# Point mutations in a minibinder against PasA

The target is the PasA protein from *Teredinibacter turnerae*.

Target sequence: MADNMAVRVDEHLLFAQLLLADGARSACLDGTHPQTQRAYLQAVILQLDLALVCYCGEISGAKPSSDVLGALAADIPEPGEDSRLSELRELQRNESSWLAQLGRFTNQIRKGQAPRPSPEHEASANFIAVSGATGDFWSEASLESIENIRSCLVRCIANQRDLAQEY

Starting binder, the initial baseline: SPEKTILKGLLVLLDDRVSEEKLEEEREELKKVIEELEKKMEEIKDGDPVERLEARGLYNAARRYYEEISEAIEERRAAR

Predicted structure:
Amino acid sequence: MADNMAVRVDEHLLFAQLLLADGARSACLDGTHPQTQRAYLQAVILQLDLALVCYCGEISGAKPSSDVLGALAADIPEPGEDSRLSELRELQRNESSWLAQLGRFTNQIRKGQAPRPSPEHEASANFIAVSGATGDFWSEASLESIENIRSCLVRCIANQRDLAQEY
Amino acid sequence: SPEKTILKGLLVLLDDRVSEEKLEEEREELKKVIEELEKKMEEIKDGDPVERLEARGLYNAARRYYEEISEAIEERRAAR
Repeated sequence: MADNMAVRVDEHLLFAQLLLADGARSACLDGTHPQTQRAYLQAVILQLDLALVCYCGEISGAKPSSDVLGALAADIPEPGEDSRLSELRELQRNESSWLAQLGRFTNQIRKGQAPRPSPEHEASANFIAVSGATGDFWSEASLESIENIRSCLVRCIANQRDLAQEY
Repeated sequence: SPEKTILKGLLVLLDDRVSEEKLEEEREELKKVIEELEKKMEEIKDGDPVERLEARGLYNAARRYYEEISEAIEERRAAR
């Protein structure tokens, strides 16, 4: 299980990298269909989510939840939780983190809904000034913002593996 | 670029109508990428863990697609 999961982590991270590179090339071509960039962004987000699912399986040695980002946010950690999972949990629960941002993107994709602003009728001007994460999902999803998430995830996994002496 | 070559390898494997000549061309390009990545992985073995992770991912994919293309070539030769 753990060895197979590590290979799957690396493969999903590679696919995210390849899709981002091809999406950037495609953005420079004339005649590209307007939905092509959205397709690339969704594909990358899904690969990053799958990489994280597999990575949690690599850490635990067990089959993780298919909604690992929701579980990190909501579940009560068991005593003696692996420090790598604890770090991910702290990130996910920090609304301004790259991991929390990934969670919001994957949640919107899984629901199959178009990006929408909050349905609340409160003073949205203050809300907008504080956070862009609650605005139109597709207006916030860009090659740059998704590449930042990919880079942070790769860094997190690579550093955690080094400390765990995965040799 | 290694990324482009690896993606082309995957696409060639997904299309069972690709000629044996095209399969051999892509396999040769993958061989060059594998050799380049082997050199790079040795150069960075004590370096940035992100670079090591990304290079290993590319290397593993290139080797897997090289092997699968080699199998596809052998299957076509056995069928002739």

The complexes are predicted structures, and every verdict on binding is likewise computed, taken from how a structure prediction model scored the interface; nothing here was measured in a laboratory.

## E3F with L53I

This candidate carries two mutations in the binder. E3, in helix 1, hydrogen-bonds to the target's Q17 and lies against its L18. L53, in helix 3, packs against the target's L13, V154 and A158. E3F swaps a charged side chain for an aromatic one; L53I keeps the side chain nonpolar but moves its branch next to the backbone.

Computed binding goes down sharply, and the baseline stands. The model offers no trustworthy placement for the altered complex, so no new contacts can be read. Losing the polar partner of Q17 may hurt, and so may the reshaped side chain at 53; the pair cannot be separated here.

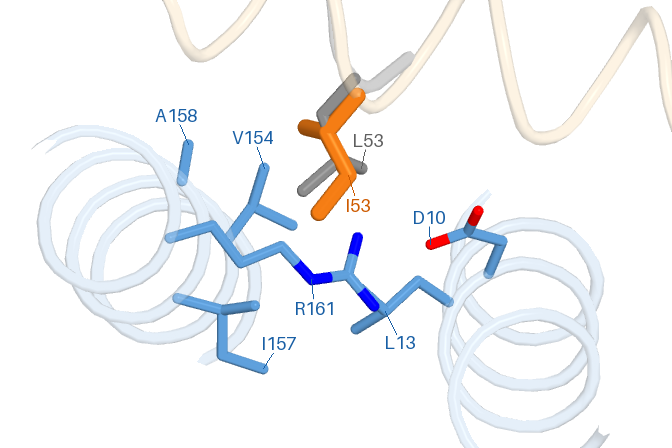
Close-up of L53I, with the old side chain in gray, the new one in orange and target residues including L13, V154 and A158 in blue. Each close-up shows one of several predicted models, with close polar atoms joined by dashes; the text counts only contacts that most of the models share.

## L53V

Here position 53 changes alone. The baseline's L53 still sits among the target's L13, V154 and A158, and valine is also nonpolar, but shorter and branched beside the backbone.

The result is a sharp drop in computed binding, so L53 stays. Once more the predicted complex is too uncertain to show what V53 touches. A likely reason is reach: valine has less side chain to extend toward the target's nonpolar residues.

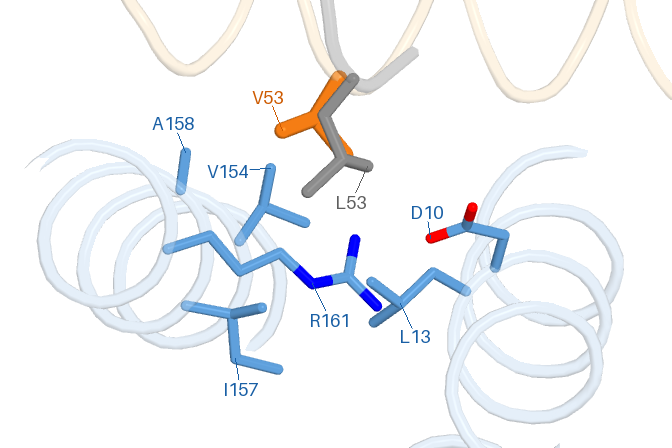
Close-up of L53V, with the target's L13, V154 and A158 among the residues drawn.

## E75K

E75 lies far along helix 3 and has no lasting contact with the target. The mutation reverses its charge from negative to positive.

Computed binding stays level, and the baseline is kept. K75 finds no steady partner on the target either. P49, elsewhere in the binder, gains a contact with the target's D162, but this brings no clear benefit. A charge swap away from the interface would be expected to matter little.

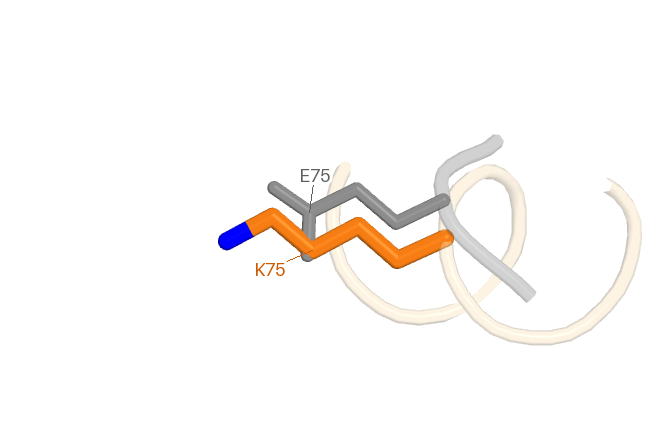
Close-up of E75K, where no target residue is close enough to be drawn.

## R52Q

R52, in helix 3, forms a salt bridge with the target's D162. Glutamine is polar and fairly long, but uncharged.

Computed binding goes down, and R52 remains in the baseline. The new side chain has no reliable predicted position. The probable cause is the missing positive charge: glutamine can still hydrogen-bond, but it cannot form a salt bridge with D162.

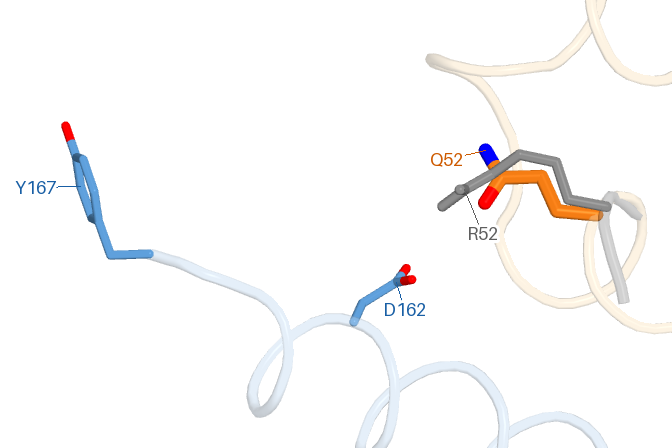
Close-up of R52Q, with the target's D162 and Y167 drawn.

## E54D with R64N

Both mutations fall in helix 3. E54 forms a salt bridge with the target's R150 and packs against V154; aspartate keeps the negative charge on a shorter side chain. R64 forms a salt bridge with the target's E11; asparagine is shorter and neutral.

With both in place, computed binding falls, and the candidate is set aside. Neither new residue is placed with confidence. The shorter reach at 54 and the lost charge at 64 are both plausible causes, and this candidate cannot say which matters more.

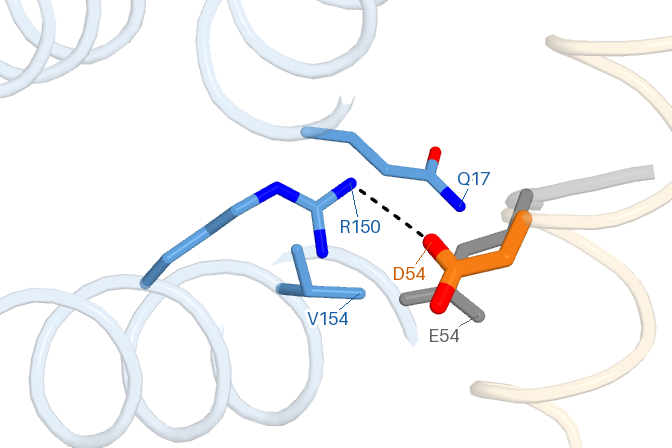
Close-up of E54D, with the target's Q17, R150 and V154 drawn.

## D48E with R64K

D48 sits in the loop just before helix 3 and has no steady contact with the target; glutamate lengthens it and keeps its charge. R64 is again the partner of the target's E11, and lysine preserves the positive charge.

Computed binding goes up, and this candidate becomes the baseline. K64 keeps the salt bridge with E11, while E48 still has no lasting contact. Other parts of the interface shift: L10 now meets the target's F15, P49 meets D162 and L53 meets I157, while E3 loses its hydrogen bond to Q17 and L53 its contact with L13. The added nonpolar contacts may account for the gain, but credit cannot be divided between the two mutations.

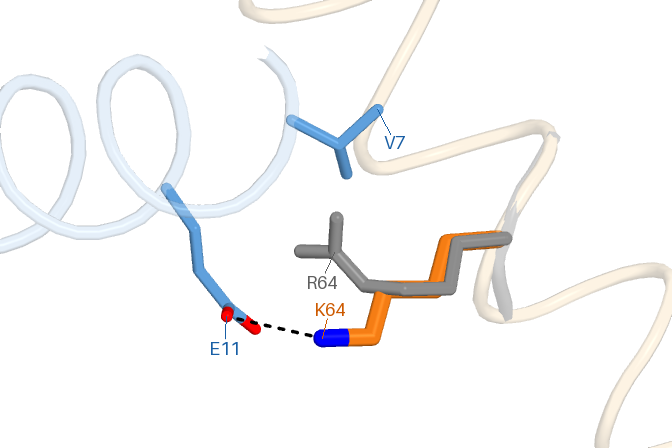
Close-up of R64K, with the old binder laid onto the new pose and the target's V7 and E11 drawn.

## P49K

P49, near the start of helix 3, touches the target's A158 and D162. Lysine replaces this compact, nonpolar residue with a long, positively charged one.

Computed binding goes down sharply, and P49 is retained. The model cannot settle where K49 goes. A positive charge near D162 might look attractive, but the swap also gives up a small nonpolar side chain beside A158, which may cost more.

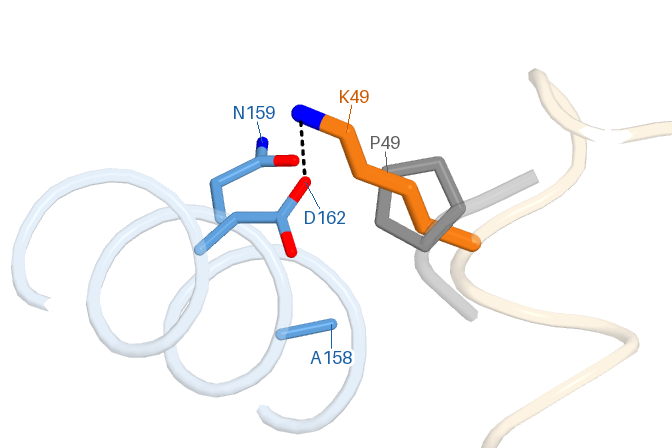
Close-up of P49K, with the target's A158, N159 and D162 drawn.

## K4W

K4, in helix 1, has no steady contact with the target. Tryptophan exchanges its charge for a large aromatic surface.

Computed binding goes down, so K4 stays. Yet W4 does reach the target's L18, and the binder's L7 joins it there. These contacts look favorable on paper and do not explain the loss.

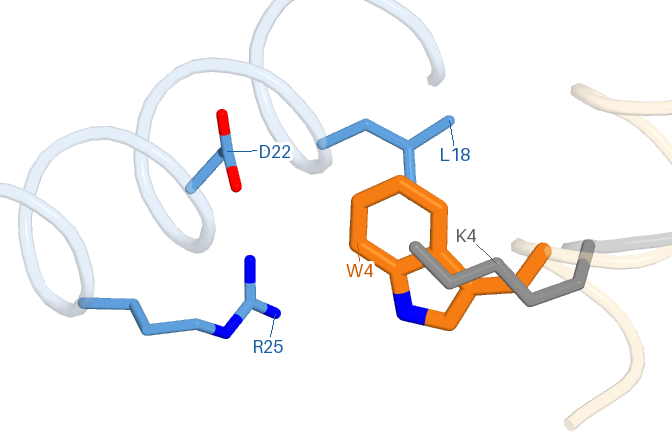
Close-up of K4W, with the target's L18, D22 and R25 drawn.

## L53F

In the current baseline, L53 packs against the target's I157 and A158. Phenylalanine stays nonpolar but brings a bulky, rigid ring.

The candidate suffers a sharp fall in computed binding, and L53 is kept. No dependable pose emerges for F53. The ring is probably too bulky or too stiff for the space available.

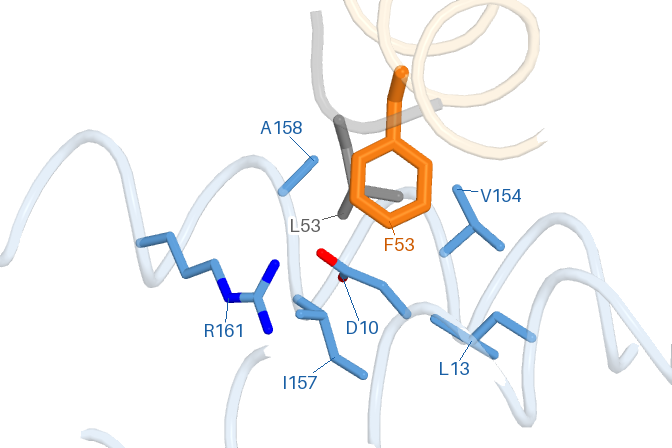
Close-up of L53F, with the target's V154, I157, A158 and R161 among the residues drawn.

## L53M

The same leucine, touching I157 and A158, now becomes methionine: nonpolar, unbranched and flexible.

Computed binding goes up, and M53 enters the baseline. It holds on to I157 and A158 and adds the target's V154 and R161. Its length and flexibility plausibly let it follow this surface in a way that the branched or ring-bearing replacements do not.

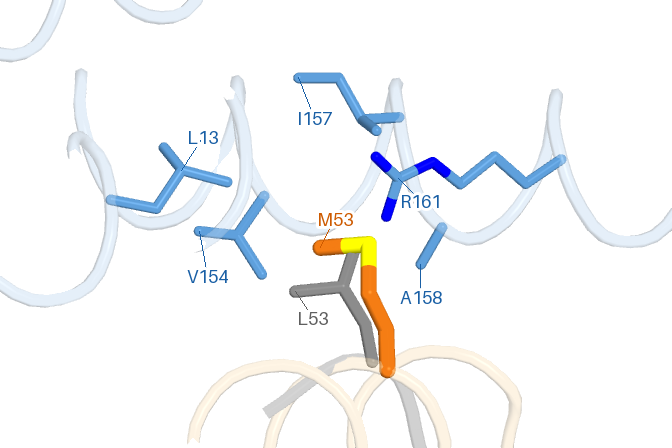
Close-up of L53M, with the target's L13, V154, I157, A158 and R161 drawn.

## A61I

A61, in helix 3, only grazes the target's L14. Isoleucine is also nonpolar but considerably larger.

Computed binding goes up sharply, and I61 joins the baseline. It packs against the target's D10, E11 and L14, and E3 now meets L14 as well. N60 loses a hydrogen bond to D10, evidently a tolerable price. The likely gain is extra nonpolar surface buried against L14.

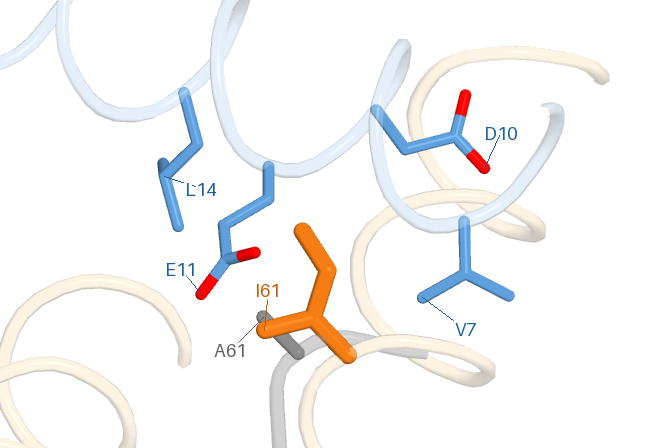
Close-up of A61I, with the target's V7, D10, E11 and L14 drawn.

## P49F

P49 still touches the target's A158 and D162. Phenylalanine is nonpolar too, but much larger.

Computed binding drops sharply, and proline remains. F49 keeps both contacts and adds N159, so the contact pattern does not explain the fall. Bulk may be the problem, though that is only a guess.

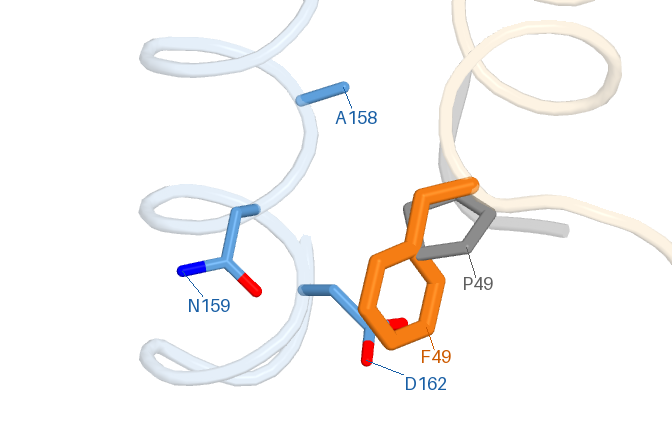
Close-up of P49F, with the target's A158, N159 and D162 drawn.

## L7R

L7, in helix 1, lightly touches the target's L18. Arginine trades that nonpolar side chain for a long, positively charged one.

Computed binding is essentially unchanged, so the baseline keeps L7. R7 forms a salt bridge with the target's D22, while E3 loses its contact with L14. The gain and the loss may roughly cancel.

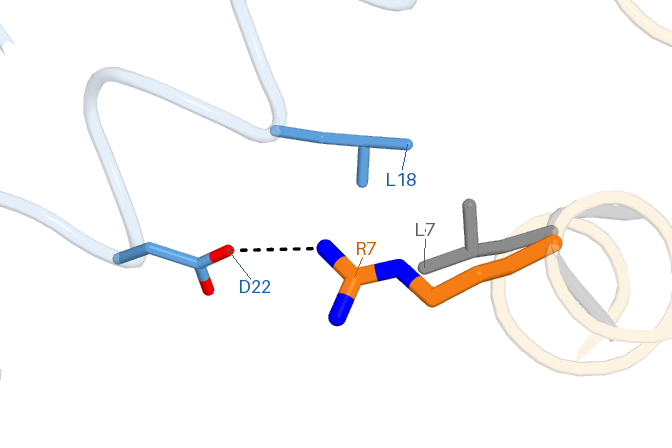
Close-up of L7R, with the target's L18 and D22 drawn.

## G57Y

G57, in helix 3, comes just close enough to brush the target's D10. Tyrosine puts a large aromatic side chain where there was none.

Computed binding goes down sharply, and G57 is kept. The model has no firm position for Y57. Most likely there is little room for so large a group.

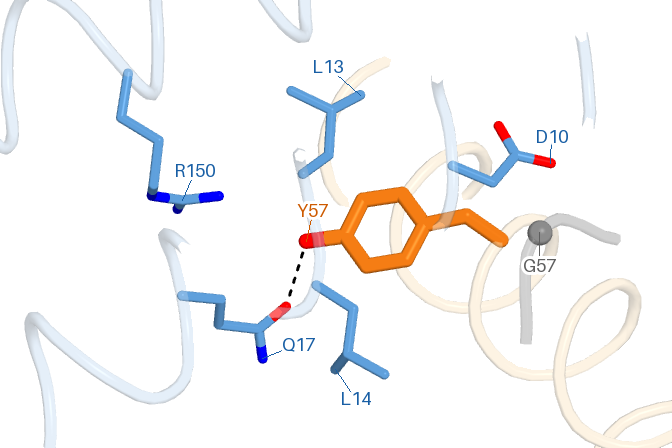
Close-up of G57Y, with the target's D10, L13, L14, Q17 and R150 drawn.

## N60S with Y65T

Both residues belong to helix 3. N60 lightly touches the target's V7 and D10; serine is smaller but still polar. Y65 packs against the target's E11 and hydrogen-bonds to it; threonine keeps a hydroxyl group but loses the ring.

Computed binding goes down, and the baseline is unchanged. S60 keeps the same light touches, whereas T65 has no steady contact. The loss at E11 is the more visible change, but the two mutations were not tested apart.

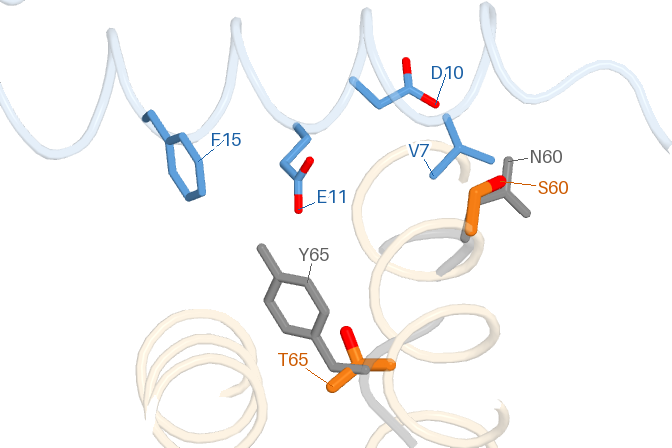
Close-up of N60S and Y65T, with the target's V7, D10, E11 and F15 drawn.

## The final design

The overall best is the baseline carrying D48E, R64K, L53M and A61I, with computed binding far above that of the starting binder.

Final binder sequence: SPEKTILKGLLVLLDDRVSEEKLEEEREELKKVIEELEKKMEEIKDGEPVERMEARGLYNIARKYYEEISEAIEERRAAR

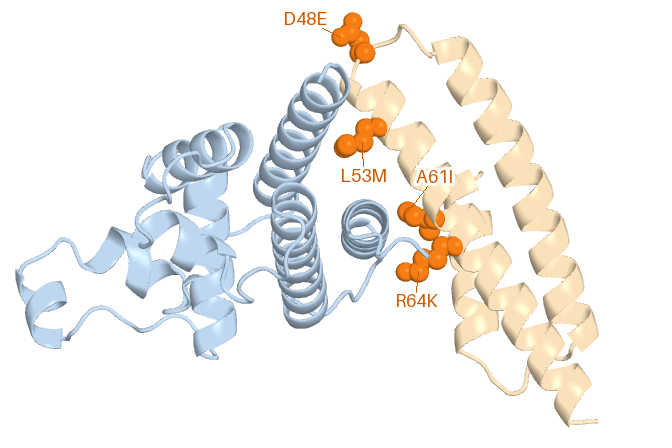
The whole final complex, with the target in pale blue, the binder in pale orange and the side chains that differ from the start as orange spheres.

## What PasA wants from a binder

The predictions favor a binder whose helix 3 carries most of the interface. Position 53 needs a flexible, unbranched nonpolar side chain: methionine does better than leucine, while valine and phenylalanine fail alone and isoleucine fails alongside E3F. Position 61 rewards a larger nonpolar residue facing L14. Position 49 favors compact proline over either lysine or phenylalanine, and position 57 favors glycine over tyrosine.

Charge matters at the edges. R52 should stay positive opposite D162. A positive residue at 64 suits E11, though both tests there came with a second mutation. Keeping E54 near R150 and Y65 near E11 is sensible on the same uncertain footing.

In helix 1, added contacts are no guarantee: K4W gains L18 and still loses computed binding, while L7R gains a salt bridge and breaks even. The predictions therefore advise against judging a mutation by its contact count, forcing bulk into tight positions, or removing a charge that already has a partner.